Biochemist: The target is a bacterial Rieske domain-containing protein, and the site mixes exposed leucines and a tryptophan with acidic side chains. How does a nanobody cover the greasy parts without stranding the charges away from water?

The target sequence is: MGSYVKVGSEGDVALGTVKCVRTGDRRIALFNERGTLVAYDDACTHVGGPLSEGLCEDGTITCLWHGAKFRIADGEPLTPPAGGKLRGYPVRVHAGVIEIEIDP

The starting nanobody is: QVQLVESGGGLVQAGASLRLSCAASGSISDDDIRLLGWYRQAPGKQRELVAAIFTLSDIINYADSVKGRFTISRDRAKNMVYLQMNSLKPEDTAVYYCNFKLFVGDVFHNSWGQGTQVTVSS

Structural biologist: The structures and the effects on binding all come from computation, and none is measured. Numbering runs sequentially along each chain, with no antibody scheme.

In the starting model, binder R34, L35, F54, K101 and F108 surround L64, a target loop residue. Binder L49, F54 and N61 meet L55 on a target strand, while binder L56 and S57 touch target W65 and H66. K101 also forms a salt bridge with target E53. Each candidate is compared with the parent sequence, meaning the best design so far.

Biochemist: What does F108W, in the binder's CDR3, do?

Structural biologist: It comes out behind in the prediction. F108 rests against target P50, E53 and L64, and with tryptophan the model cannot place the nanobody reliably. The larger ring may be hard to accommodate among its present neighbors. F108 stays.

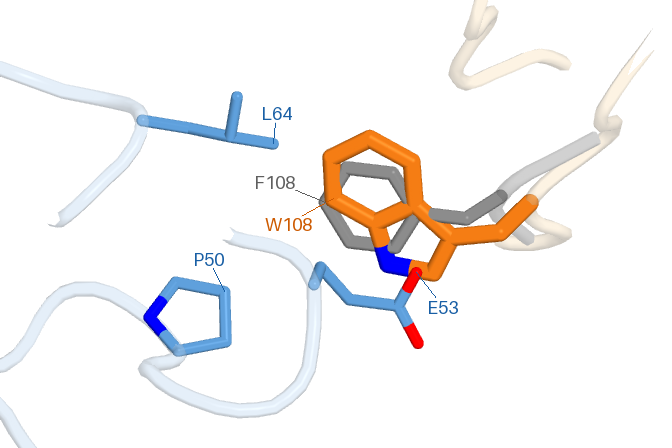
F108W is shown beside target P50, E53 and L64, with the old side chain gray, the new one orange and the target's residues blue. Each close-up shows one of several predicted models, with close polar atoms joined by dashes; a bond that most other predictions lack is treated as absent in the text.

Biochemist: And N61R, in CDR2?

Structural biologist: The calculation disfavors it. Asparagine touches target L55, whereas the arginine candidate has no dependable binding geometry. A positive charge might seem to suit nearby target E57, but arginine is perhaps too long for this spot. The parent sequence keeps N61.

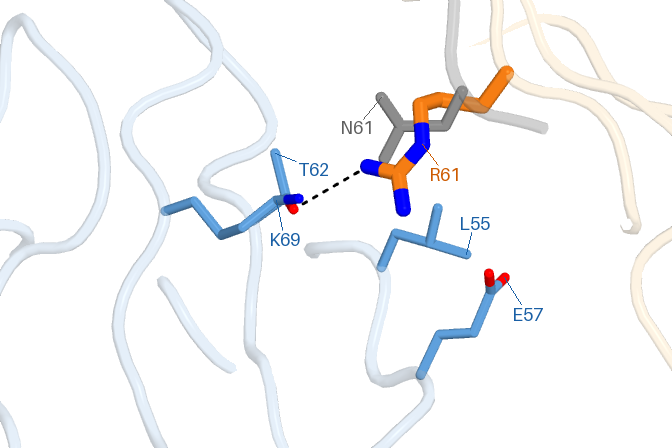
N61R is shown with target L55, E57, T62 and K69.

Biochemist: How does L56F, also in CDR2, fare?

Structural biologist: It is expected to hurt. Leucine lies against target W65, and although phenylalanine could in principle stack with that ring, no convincing complex emerges. A flat, rigid side chain may fit less well than a branched one, so L56 remains.

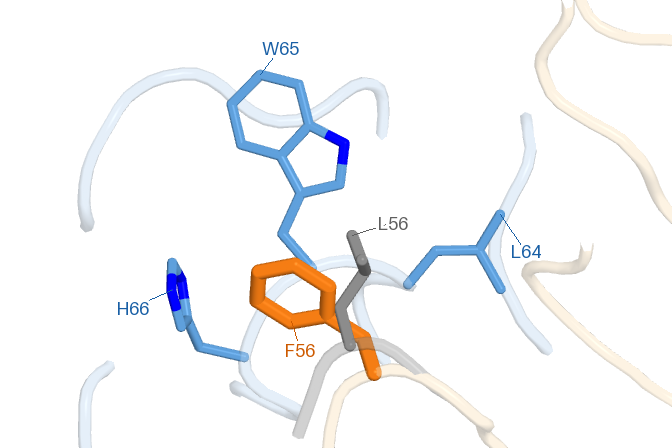
L56F is shown with target L64, W65 and H66.

Biochemist: What about F108I?

Structural biologist: Predicted binding is reduced. The phenyl ring spans target P50, E53 and L64, but with isoleucine the docking becomes uncertain. A shorter, branched side chain probably cannot cover the same surface, and it is not adopted.

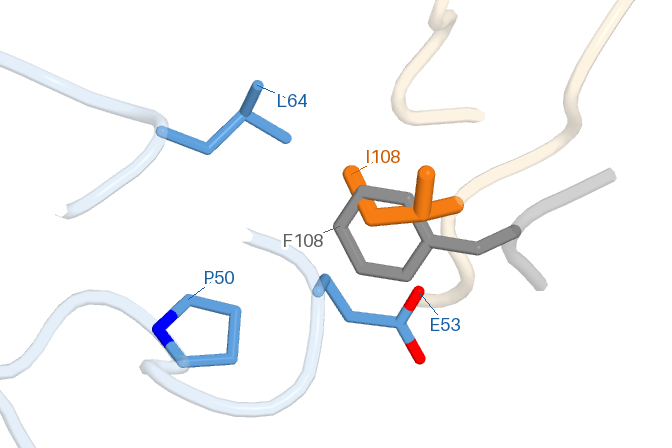
F108I is shown with target P50, E53 and L64.

Biochemist: In CDR1, what happens with L35I?

Structural biologist: That is predicted to be harmful. L35 touches target L64, and its isomer leaves the nanobody without a well-defined position. Isoleucine is similarly greasy but branches closer to the backbone, which suggests that shape matters here. Leucine is retained.

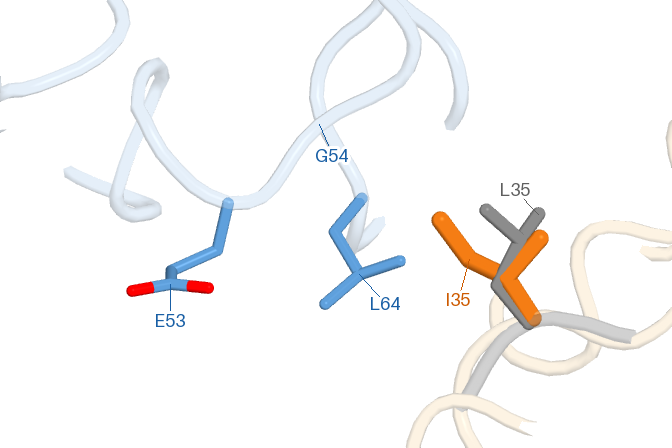
L35I, laid onto the parent's pose, is shown with target E53, G54 and L64.

Biochemist: How about F103E, in CDR3?

Structural biologist: It comes out far ahead in the prediction. F103 has no lasting contact with the target, while glutamate both lies against target W65 and hydrogen-bonds to it. Tryptophan offers a broad face and a ring NH donor, so a side chain with a short carbon stalk and an acceptor at its tip is a plausible partner. Elsewhere, binder I59 gains contact with target G67. This candidate becomes the parent sequence.

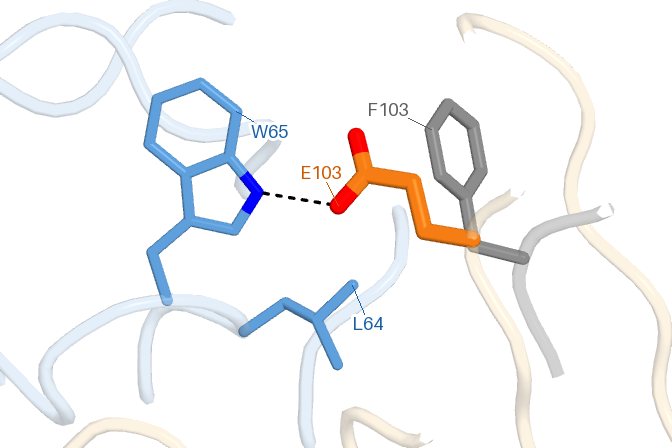
F103E is shown with target L64 and W65.

Biochemist: What comes of combining F54Q and N61W in CDR2 with E103W in CDR3?

Structural biologist: The set is strongly disfavored, and the model finds no trustworthy arrangement. In the parent, F54 covers target L55, T62 and L64, N61 touches L55, and E103 bonds to W65. The candidate puts a polar amide on a largely nonpolar patch, adds bulk at 61 and removes the carboxylate. Any of these could be responsible, and none is carried forward.

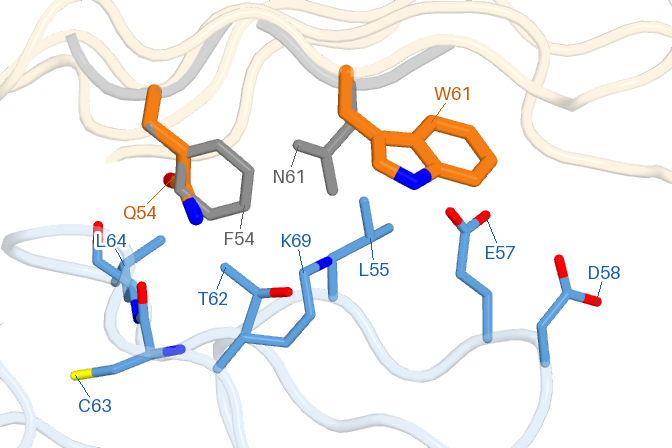
F54Q and N61W, laid onto the parent's pose, are shown with target residues including L55, E57, T62 and L64.

Biochemist: And E103L by itself?

Structural biologist: Predicted binding is reduced. Glutamate's hydrogen bond and contact with target W65 disappear, and leucine finds no steady partner, just as phenylalanine finds none. Hydrophobicity apparently is not enough to hold this position against the tryptophan. E103 stays.

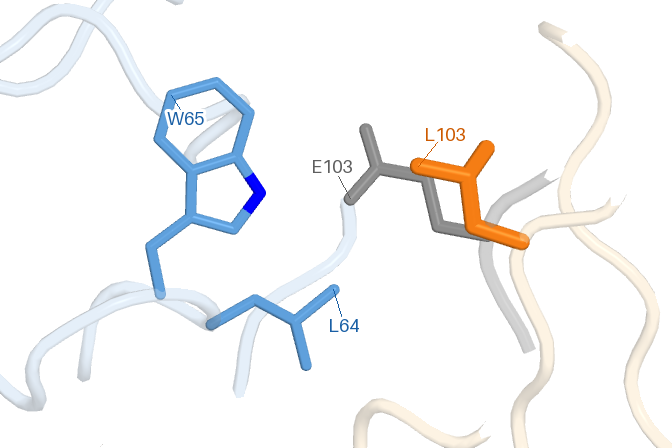
E103L is shown with target L64 and W65.

Biochemist: What does D31S do in CDR1?

Structural biologist: It is predicted to be harmless, with about the same result as the parent. Neither aspartate nor serine makes sustained contact with the target, which probably explains why losing the charge matters so little. The parent sequence keeps D31.

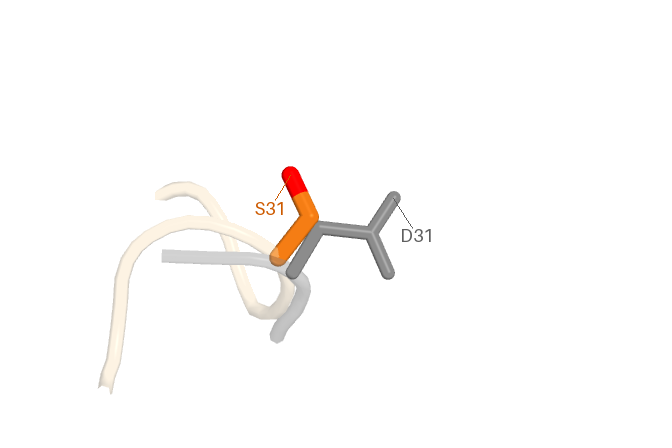
D31S is shown, with no target residue close enough to be drawn.

Biochemist: How does F108R compare?

Structural biologist: It falls far behind in the prediction. F108 touches target E53, which arginine might pair with, but it also covers nonpolar P50 and L64. With arginine no reliable complex forms in the model, so a possible salt bridge seems a poor trade for the ring. It is dropped.

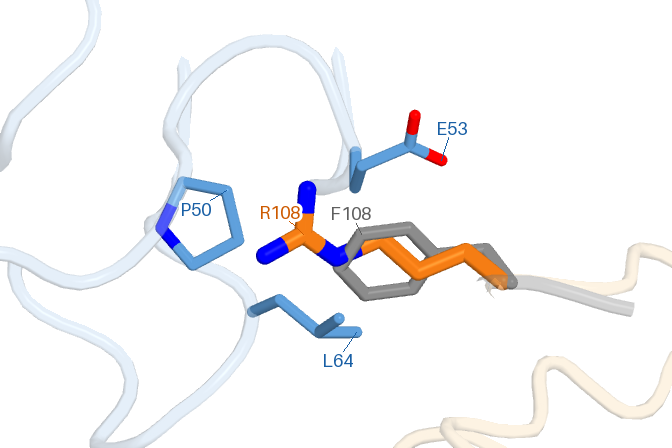
F108R is shown with target P50, E53 and L64.

Biochemist: And F108L?

Structural biologist: This is expected to hurt a great deal. The ring's contacts with target P50, E53 and L64 give way to an unresolved binding mode. Taken with isoleucine, that suggests the patch needs the breadth of an aromatic side chain. Phenylalanine remains.

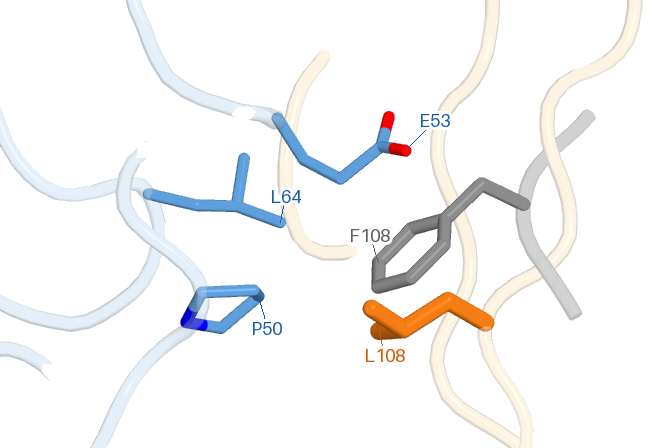
F108L is shown with target P50, E53 and L64.

Biochemist: What about L56F in CDR2 together with K101L and E103L in CDR3?

Structural biologist: Predicted binding is sharply reduced, with no credible placement of the nanobody. In the parent, L56 and E103 meet target W65. K101 touches target L64 and holds E53 through both a salt bridge and a hydrogen bond to its backbone, neither of which a leucine side chain can make. Still, L56F and E103L are each disfavored alone, so the cost of K101L cannot be separated out. All three are discarded.

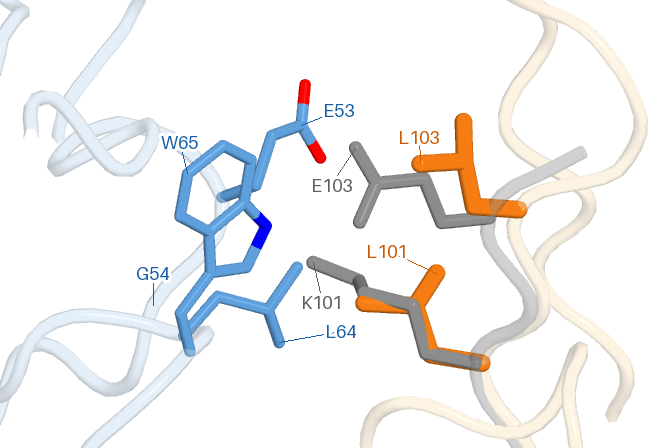
K101L and E103L, laid onto the parent's pose, are shown with target E53, G54, L64 and W65.

Biochemist: What is the result for L35D?

Structural biologist: The calculation disfavors it heavily. Leucine's contact with target L64 is replaced by an uncertain docking. Aspartate would bring a charge against a hydrocarbon side chain and near acidic target E53, both likely to be costly. L35 is kept.

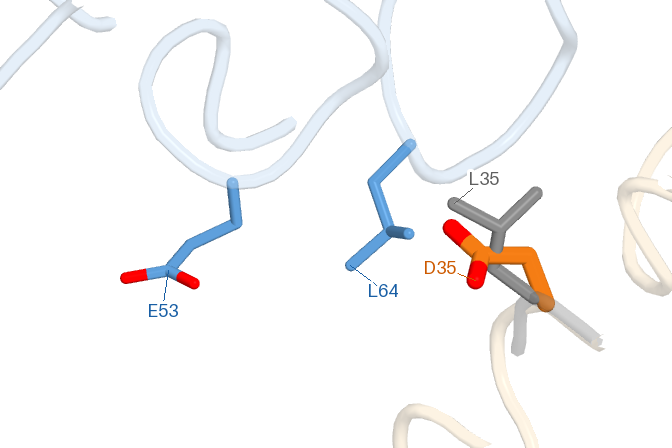
L35D, laid onto the parent's pose, is shown with target E53 and L64.

Biochemist: And L56D?

Structural biologist: It is predicted to be very harmful. Leucine gives target W65 a nonpolar surface to lean on, and with aspartate the model settles on no clear complex. An acid suits W65 from position 103, but this position seems to need aliphatic contact. L56 stays.

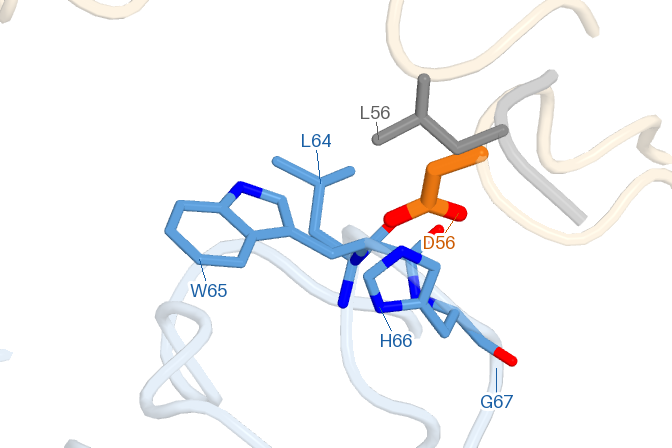
L56D, laid onto the parent's pose, is shown with target L64, W65, H66 and G67.

Biochemist: What happens with R34W, in CDR1?

Structural biologist: That candidate comes out far behind. R34 lies against target L64, and with tryptophan the predicted arrangement is unreliable. Arginine may fit because it is slender and flexible, or its charge may suit this acidic surface; the contacts do not settle which. It is retained.

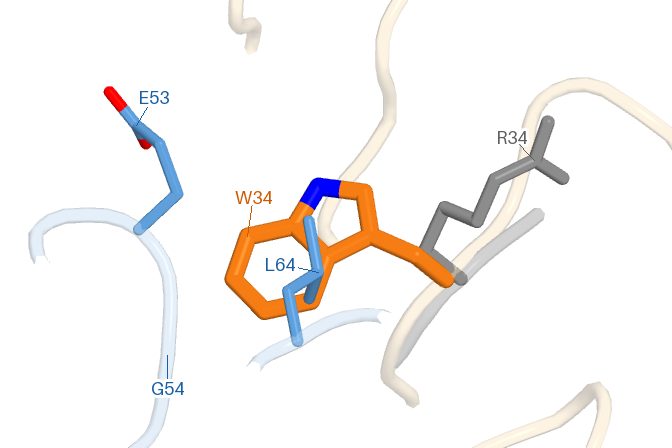
R34W, laid onto the parent's pose, is shown with target E53, G54 and L64.

Biochemist: How does F54I in CDR2 fare along with V107S and F108W in CDR3?

Structural biologist: The calculation favors the combination, and it becomes the parent sequence. I54 keeps phenylalanine's contacts with target T62 and L64 but gives up L55. Position 107 has no steady target contact as either valine or serine. W108 covers target P50, E53 and L64, as F108 does. In the framework, binder Q46 now touches target L15 and hydrogen-bonds to its backbone.

F108W alone is disfavored in the starting design, so its surroundings seem to matter. Positions 54 and 108 both touch target L64, and shrinking one might make room for enlarging the other. But E103 and S107 also differ from that earlier candidate, and no single substitution can take the credit.

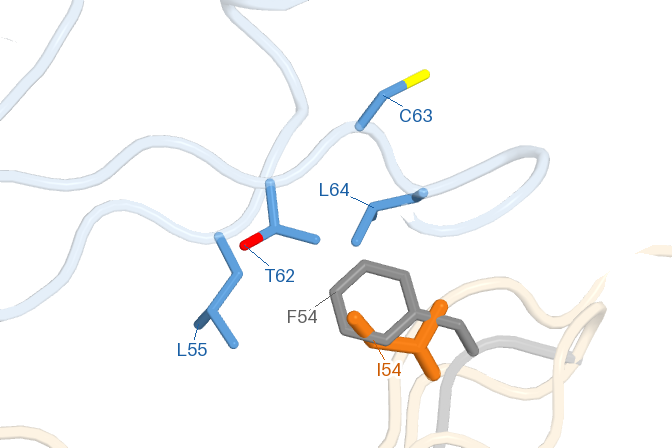
F54I is shown with target L55, T62, C63 and L64.

Biochemist: What does N61S do?

Structural biologist: Predicted binding is improved. Asparagine's contact with target L55 is exchanged for a hydrogen bond from serine to target E57. A small hydroxyl donor plausibly meets that acid without the crowding that arginine or tryptophan might cause. The gain comes even though binder Q46 loses its hydrogen bond to target L15. S61 joins the parent sequence.

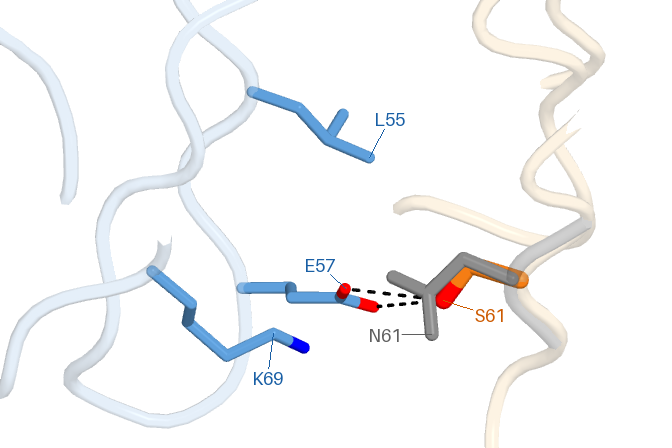
N61S is shown with target L55, E57 and K69.

Biochemist: And E103D?

Structural biologist: It is expected to hurt. Glutamate touches and hydrogen-bonds to target W65, whereas aspartate has no persistent target contact. The charge is the same and the side chain is one methylene shorter, so reach appears to be essential. E103 is kept.

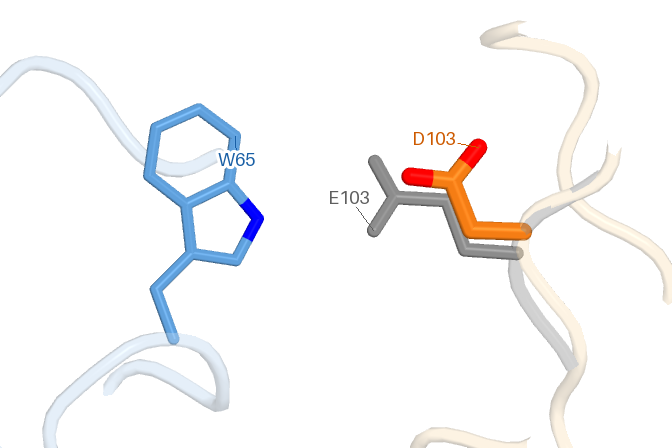
E103D is shown with target W65.

Biochemist: Which design is best overall?

Structural biologist: The one carrying F54I, N61S, F103E, V107S and F108W. It comes out far ahead of the start in the prediction, and its interface is modelled with confidence.

Its sequence is: QVQLVESGGGLVQAGASLRLSCAASGSISDDDIRLLGWYRQAPGKQRELVAAIITLSDIISYADSVKGRFTISRDRAKNMVYLQMNSLKPEDTAVYYCNFKLEVGDSWHNSWGQGTQVTVSS

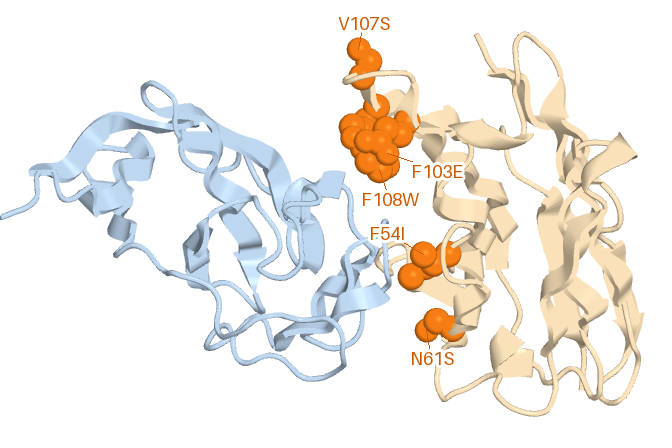
The whole final complex is shown with the target pale blue, the binder pale orange and the side chains that differ from the start as orange spheres.

Biochemist: So what does this target want from a binder?

Structural biologist: The predictions favor a closely fitted cover for target L64, made by binder R34, L35, I54 and W108. Position 108 needs an aromatic ring that also spans target P50 and E53, with tryptophan favored only in the company of other substitutions. Binder L35, L49 and A52 cover target L55, and L56 supplies aliphatic contact to target W65.

Around that core, they favor polar groups of the right length: glutamate at 103 for target W65 and serine at 61 for target E57. Lysine at 101 pairs with target E53, although no candidate changes it alone. Binder D64 sits close to the like charge of target D58, a possible liability that remains untested.

The things to avoid are acids at 35 and 56, aliphatic or charged side chains at 108, bulky rings at 34 and 56, arginine at 61, and a shorter or nonpolar side chain at 103. Even leucine to isoleucine at 35 is disfavored, so in these predictions shape and reach matter alongside chemical class.